# Editing a nanobody against a DUF2442 protein

The target is a DUF2442 domain-containing protein from Pseudomonadota.

Target sequence: MEGTEFMKTPQFTLTSVTPTLRASLLLAFADCEKFEVNLVDVITKLRSLKPLKEQALFMKARMGEFNDTVVWDDEGALELAADNLRAMGIEQAGGISHEFIIRWMYENELNLETAAIALGMSRRMVAYYRSGAKAVPRTVALACLGWRAVKLGRIDDQFALAA

Starting nanobody, numbered sequentially rather than by an antibody scheme: QVQLQESGGGLVQAGGSLRLSCAASGSIFNIFSMGWYRQAPGKQRELVAAIRSSGYTVYANSVKGRFTISRDNAANTVYLQMNSLKPEDTAVYYCNVILRDEGGLLIAYWGQGTQVTVSS

This is the structural model for those sequences.
């Protein structure tokens, strides 16, 4: 039924999008979390997003057809993924997002099994962090960074944890 | 850039089945969506099915219950199982992969297309 199709990933399904006059988006998600995401830096730095400097265009922000994007134009040339926007909101609020885990795993050539071994936790917990289903604890982020430092030989691996 | 390799099209009788596949390679880190569109002669290209990075699957109403999309994440390959085919399913089927750039901007890539022809 509708609920079954609805939400395998409520954390990346938008329920509302409200643009602000400060070039930010107020986002609500199906997991009941809300974020304000400031887009000034990305609009300034990325040529493809430069049209969004125009306030009139920015204020046309709306949810995409499948509730997993924000779109500004009818042609779809200005469309951002909701999961990236959520990561930006988390990080701008001082948190650690699923994108940190995704990037850490990619850069270190880790899959769910090997990342779980590296961090000393279950594959299910790594999957929750990577998918954004659970907030990434500071301890997990430090473990990722510490594992990397040991792997690169920048600190001694006293307990052979990165082997 | 992204390279797409499609296979699986052809001629089949009504009620039959086909399985399309599309493998993505190249600069494919962090794929947002993989799926299929189709275009019949004289008609606009329409979405058939897609898997979004969220795991959410989307189907056109005309194919629900008959077509199943699936993805092999290790191979970055998407499959479309087409059952109970009808003559109106005749079209060129295009693989579609959507990547995100460094800001999350969505960029679509398209395959060359494969012909599916369903005869009476």
């Amino acid at each position: 039924m509708e609920g079954t199709e609805f939400m395998k990933t409520p954390q990346f399904t938008l329920t509302s999008v409200t643009p602000t006059l400060r070039a930010s988006l107020l986002l609500a998600f199906a997991d009941c979390e809300k974020f304000e995401v400031n887009l000034v830096d990305v609009i300034t730095k990325l040529r493809s997003l430069k049209p969004l400097k125009e306030q009139a265009l920015f204020m046309k922000a709306r949810m995409g057809e499948f509730n997993d994007t924000v779109v500004w134009d009818d042609e779809g040339a200005l469309e951002l993924a909701a999961d990236n926007l959520r990561a930006m909101g988390i990080e701008q609020a001082g948190g650690i997002s699923h994108e940190f885990i995704i990037r850490w795993m990619y850069e270190n050539e880790l899959n769910l099994e090997t990342a779980a071994i590296a961090l000393g936790m279950s594959r299910r917990m790594v999957a929750y962090y990577r998918s954004g289903a659970k907030a990434v604890p500071r301890t997990v982020a430090l473990a990722c960074l510490g594992w990397r430092a040991v792997k690169l030989g920048r600190i001694d691996d006293q307990f052979a944890l990165a082997a | 850039q992204v390279q797409l390799q499609e296979s699986g099209g052809g001629l089949v009788q009504a009620g039959g089945s086909l399985r399309l596949s599309c493998a993505a390679s190249g600069s494919i880190f962090n794929i947002f969506s993989m799926g299929w569109y189709r275009q019949a002669p004289g008609k606009q290209r329409e979405l058939v099915a897609a898997i979004r990075s969220s795991g959410y699957t989307v189907y056109a109403n005309s194919v629900k219950g008959r077509f199943t999309i699936s993805r092999d994440n290790a191979a970055n390959t998407v499959y479309l199982q087409m059952n109970s085919l009808k003559p109106e399913d005749t079209a060129v089927y295009y693989c579609n992969v959507i990547l995100r750039d460094e800001g999350g901007l969505l960029i679509a890539y398209w395959g060359q297309g494969t012909q599916v022809t369903v005869s009476s």

The structures and binding effects described here are inferred by computation, not measured.

## Contacts from CDR3 and CDR1

What does Glu102Gln + Leu106Thr, in CDR3, do to the starting nanobody?

Predicted affinity decreases sharply, and the start remains the running best. Binder Glu102 only grazes target Leu46, whereas binder Leu106 rests against target Thr69 and Glu79 and shares a backbone hydrogen bond with the latter. The variant has no reliable placement. Short, polar threonine may cover this strand surface poorly, but the two edits cannot be separated.

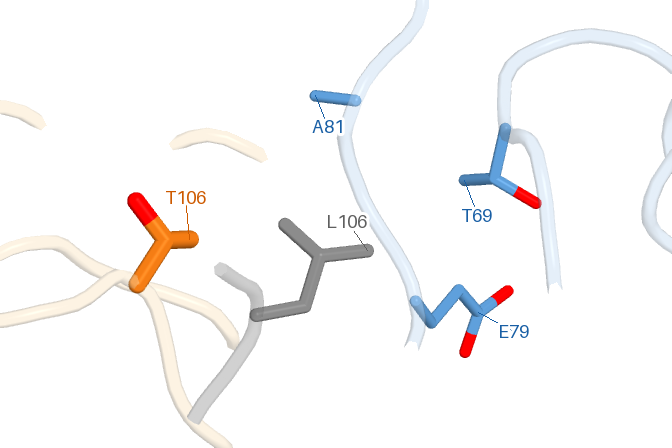
Leu106Thr by target Thr69, Glu79 and Ala81, with the old side chain gray, the new one orange and target residues blue. Each close-up shows one of several predicted models, with close polar atoms joined by dashes; the text counts only contacts that most of the models share.

How does Phe29Asp + Ser54Asp, spanning CDR1 and CDR2, fare?

This pair is predicted to bind far more weakly and is dropped. Beforehand, binder Phe29 lies against target Ile102 and Tyr106, and binder Ser54 against target Thr9; afterwards the model cannot settle on an arrangement. Aspartates are costly to pull out of water, and either could be responsible.

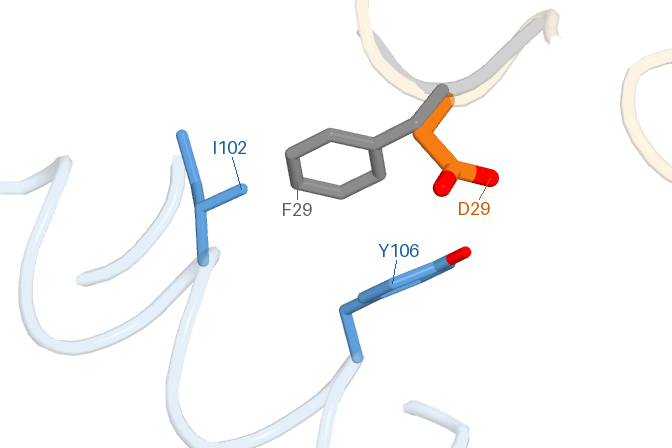
Phe29Asp beside target Ile102 and Tyr106.

What about Phe29Ser alone?

Predicted affinity increases, making this the running best. Serine gives up the ring's contacts with target Ile102 and Tyr106 and finds no lasting partner. Binder Gly104 also loses its backbone hydrogen bond to target Ala81, and binder Leu105 its packing against target Leu80. These losses do not explain the gain, but the ring appears dispensable.

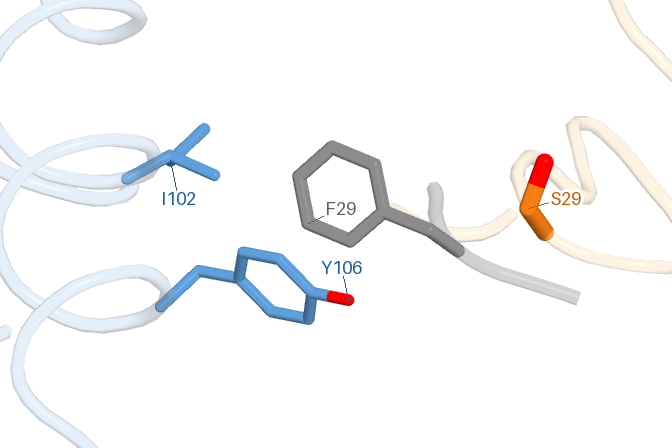
Phe29Ser beside target Ile102 and Tyr106.

## The salt bridges and nearby loop positions

What follows from Arg52Gly in CDR2?

The nanobody is much less likely to bind, by the model, so arginine stays. Binder Arg52 forms a salt bridge with Asp68 in a target loop, while the glycine variant cannot be placed with confidence. Losing the charge pair is a plausible cause, and glycine may also loosen CDR2.

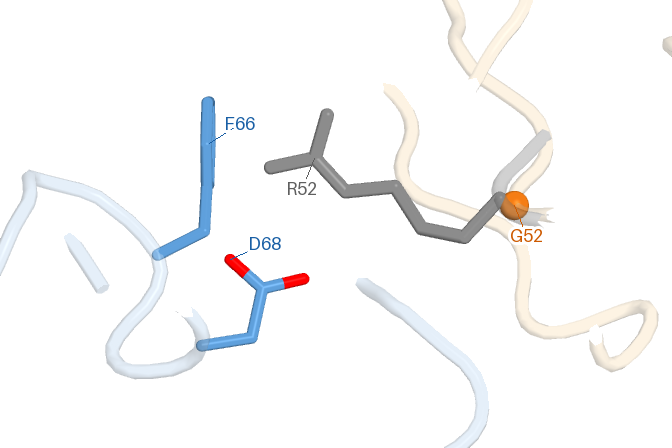
Arg52Gly near target Phe66 and Asp68.

How does Phe32Met + Arg100His, in CDR1 and CDR3, compare with the running best?

It is predicted to be very harmful and is set aside. Binder Phe32 sits against target Thr69 and Ala81, while binder Arg100 forms a salt bridge with target Asp83 and a hydrogen bond with target Asn84. The variant's contacts are uncertain. Methionine lacks the flat ring, and histidine is shorter than arginine and mostly neutral, so either edit could matter.

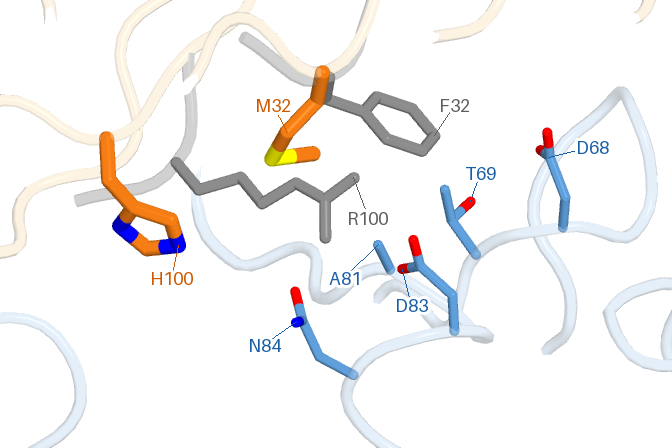
Phe32Met + Arg100His among target Thr69, Ala81, Asp83 and Asn84.

What is the effect of Ala108Pro, late in CDR3?

The variant is predicted to bind more tightly, and the edit joins Phe29Ser in the running best. Neither alanine nor proline keeps in touch with the target, so contacts offer no explanation. Proline restricts the backbone and might hold CDR3 in a suitable shape.

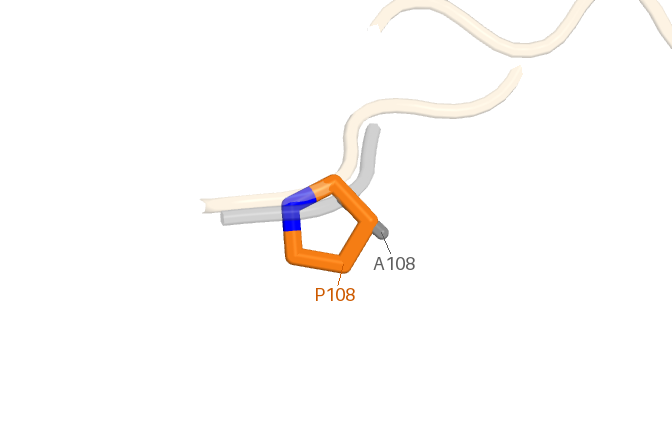
Ala108Pro, with no target residue near enough to draw.

What happens with Phe32Met + Gly104His?

Predicted affinity decreases steeply, and neither edit is kept. In the running best, binder Phe32 covers target Thr69 and Ala81, and CDR3's Gly104 skims target Glu79, Leu80, Ala81 and Asn84. No dependable complex emerges for the variant. Suspicion falls on Phe32Met, now shared by two poor pairs, but histidine could also crowd a spot where glycine fits.

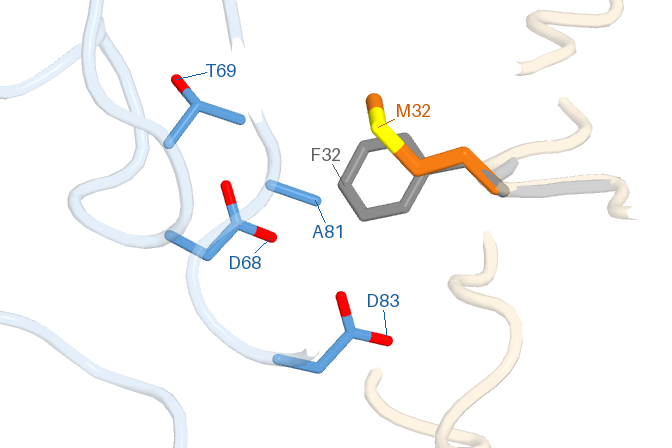
Phe32Met near target Asp68, Thr69, Ala81 and Asp83.

What does Ser54Asp do by itself?

It is predicted to be very harmful, so serine stays. Binder Ser54 lightly touches target Thr9 and Phe12, and aspartate only brushes Thr9. The nanobody shifts, losing the hydrogen bond from its Asp101 to target Ser48 and the packing of its Leu105 against target Leu78. A negative charge may suit this acidic site poorly, which could also account for the earlier result with Phe29Asp + Ser54Asp.

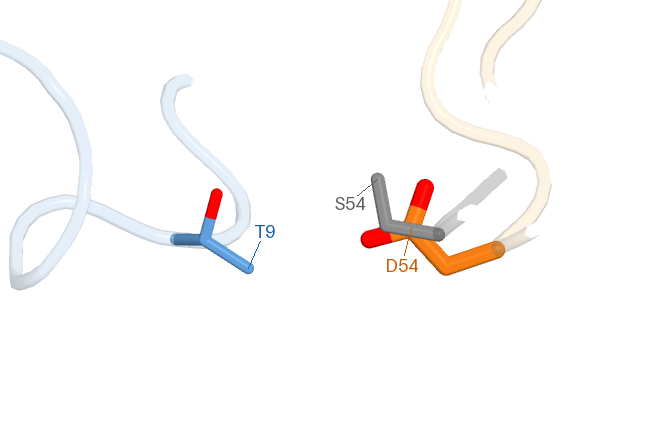
Ser54Asp next to target Thr9.

How does Arg100Lys affect the design?

Predicted affinity is about unchanged, and the running best keeps arginine. Lysine preserves the salt bridge to target Asp83 and the hydrogen bond to target Asn84, and also leans on target Ala81. The nanobody moves, gaining packing at target Thr9, Phe66 and Asp68 while losing contacts at Ser48, Leu49 and Leu78. A long, positive side chain seems to be what counts here.

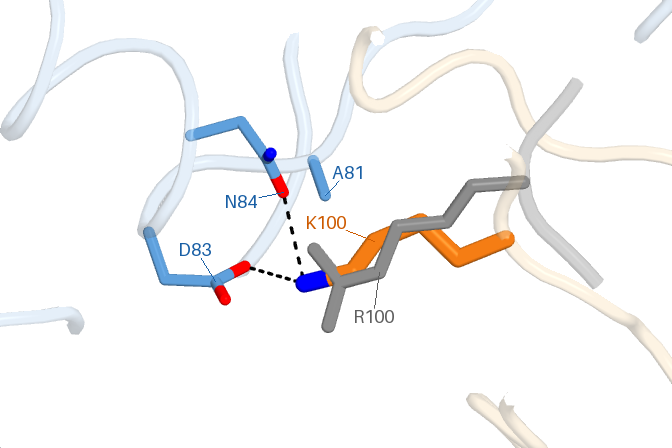
Arg100Lys with target Ala81, Asp83 and Asn84.

And Gly104Asp, in the same loop?

This variant is predicted to bind more weakly and is not carried forward. Where glycine only skims the surface, aspartate presses against target Asn84 and comes close to the negative charge of target Glu99. Binder Asp101 also loses its hydrogen bond to target Ser48. Repulsion probably outweighs the added packing.

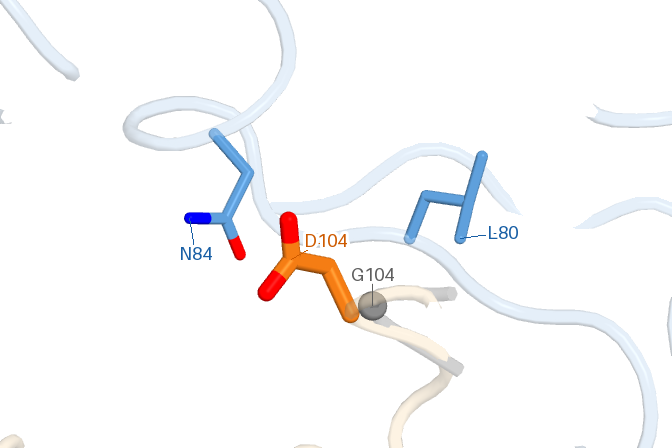
Gly104Asp by target Leu80 and Asn84.

## The Phe66 loop, the strands and the leucine patch

What comes of Val58Pro in CDR2?

The edit is predicted to be harmless but brings no clear gain, so it is not adopted. Proline lies against target Phe66 as valine does, suggesting that either nonpolar side chain can serve. Packing is gained from binder Phe32 to target Asp68 and from binder Arg52 to target Phe66, while CDR3 loses contacts with target Ser48 and Leu49.

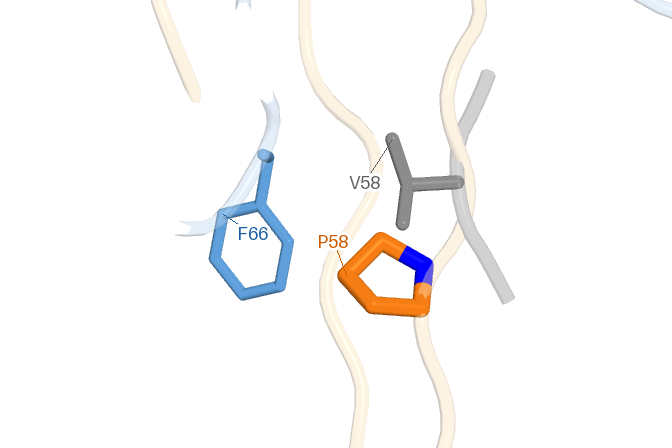
Val58Pro against target Phe66.

How does the nanobody respond to Leu105Ala in CDR3?

It is predicted to bind much more weakly, and leucine is retained. Binder Leu105 nestles against target Leu49 and Leu78, one from a helix and one from a strand. Alanine makes only glancing contact with target Ser48, Leu49, Glu79 and Leu80. Its methyl group is probably too small to cover this hydrophobic patch.

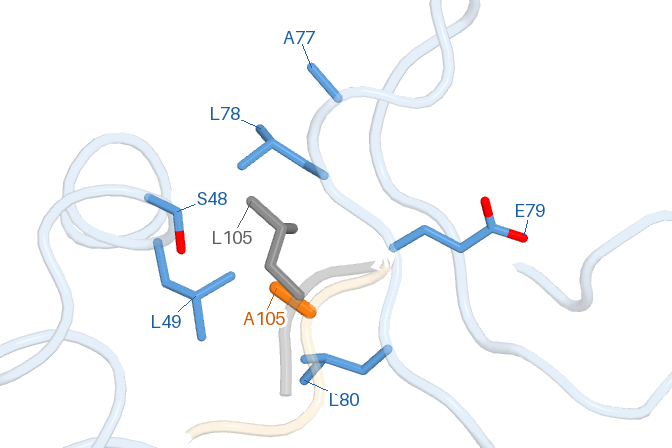
Leu105Ala among target Ser48, Leu49, Leu78, Glu79 and Leu80.

What if the edit is Arg52Leu?

By the model, binding becomes far less likely, leaving the running best as it is. Leucine cannot reproduce arginine's salt bridge to target Asp68, and the variant's position on the target is uncertain. Since both glycine and leucine fare badly, the position seems to need arginine's charge or reach more than simple bulk.

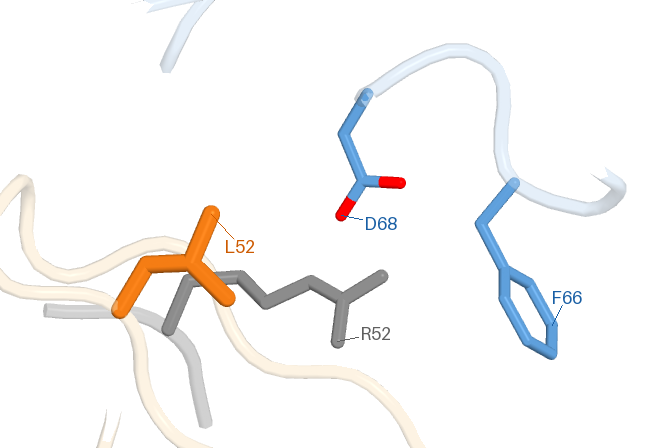
Arg52Leu near target Phe66 and Asp68.

What does a trial of Phe32Ser show?

Predicted affinity decreases greatly, so phenylalanine remains. The ring that covers target Thr69 and Ala81 is gone, and the model finds no convincing complex. Small, polar serine presumably cannot fill that space on the strands. This single edit points to the importance of binder Phe32, although methionine remains untested alone.

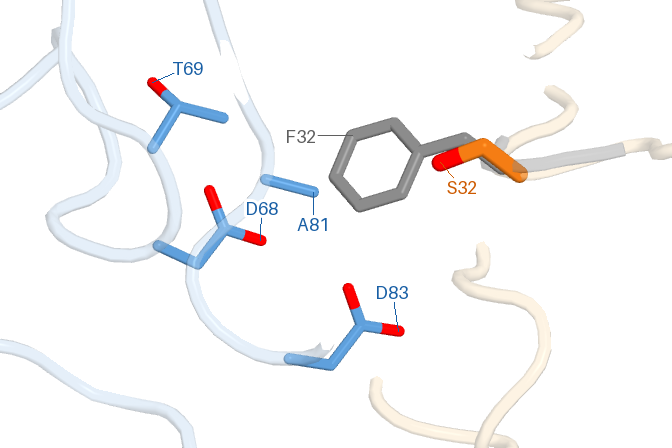
Phe32Ser near target Asp68, Thr69, Ala81 and Asp83.

How does Tyr56Arg + Val58Ile, both in CDR2, turn out?

The pair is predicted to be helpful and enters the running best. Binder Tyr56 simply rests against target Asp68, whereas arginine forms a salt bridge with it and a hydrogen bond to the backbone of target Phe66. Isoleucine maintains valine's packing on Phe66. The new polar contacts are an appealing explanation, but neither edit is tested alone, so the credit belongs to the pair.

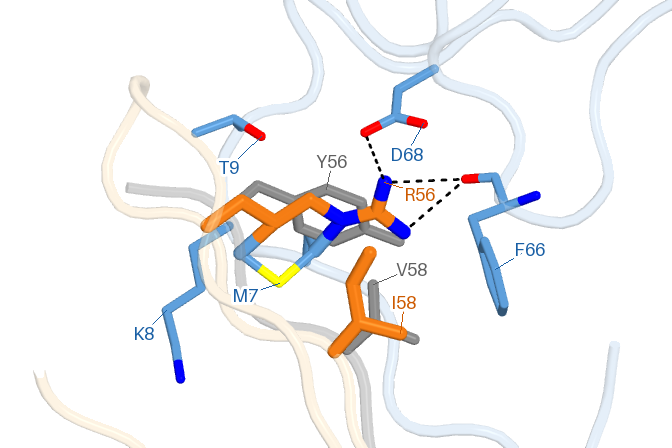
Tyr56Arg + Val58Ile with target Thr9, Phe66 and Asp68.

What is the result of Leu105Tyr?

The variant is predicted to bind far more weakly and is discarded. Leucine's packing against target Leu49 and Leu78 gives way to faint contact with target Leu46 and Leu80. The nanobody changes position, losing packing from its Ser54 to target Phe12 and from its Arg100 to target Asn84. Taken with alanine, the larger, more polar tyrosine suggests that this patch is selective for size and shape.

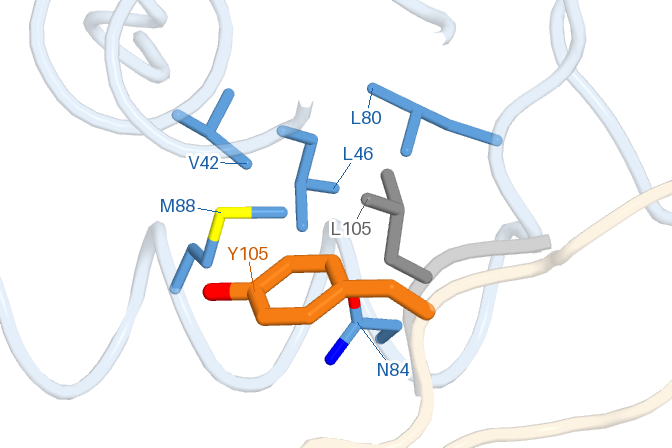
Leu105Tyr among target Val42, Leu46, Leu80, Asn84 and Met88.

## The interface as a whole

The best design overall is Phe29Ser + Tyr56Arg + Val58Ile + Ala108Pro. It is predicted to bind far more tightly than the start, with a confidently modelled interface.

Its sequence: QVQLQESGGGLVQAGGSLRLSCAASGSISNIFSMGWYRQAPGKQRELVAAIRSSGRTIYANSVKGRFTISRDNAANTVYLQMNSLKPEDTAVYYCNVILRDEGGLLIPYWGQGTQVTVSS

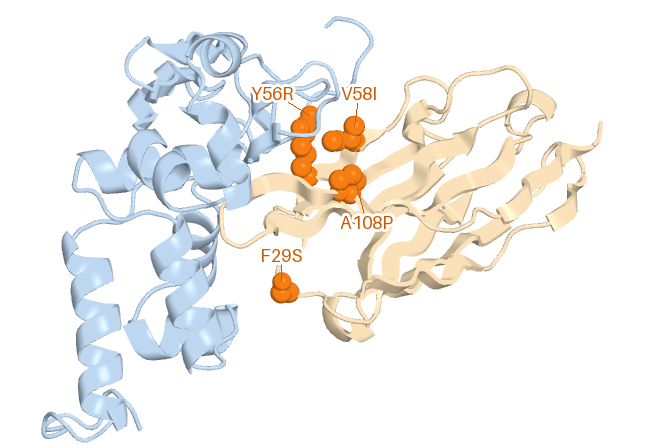
The final complex, with the target pale blue, the binder pale orange and side chains that differ from the start as orange spheres.

What does this target want from a binder?

The predictions favor long, positive side chains facing the target's aspartates: binder Arg52 and Arg56 at Asp68, and arginine or lysine at binder position 100 for Asp83. They also favor well-fitted nonpolar groups: binder Phe32 on target Thr69 and Ala81, binder Leu105 on target Leu49 and Leu78, and an aliphatic residue at binder position 58, which joins framework Leu47 on target Phe66. Binder Leu106, whose backbone pairs with target Glu79, looks worth keeping, though it is edited only in a pair. Serine at binder position 29 and proline at 108 are preferred without lasting contacts of their own.

The predictions argue against aspartate at binder positions 54 and 104, against trading Arg52 for glycine or leucine, against shrinking Phe32 to a small polar residue, and against replacing Leu105 with something as small as alanine or as bulky as tyrosine.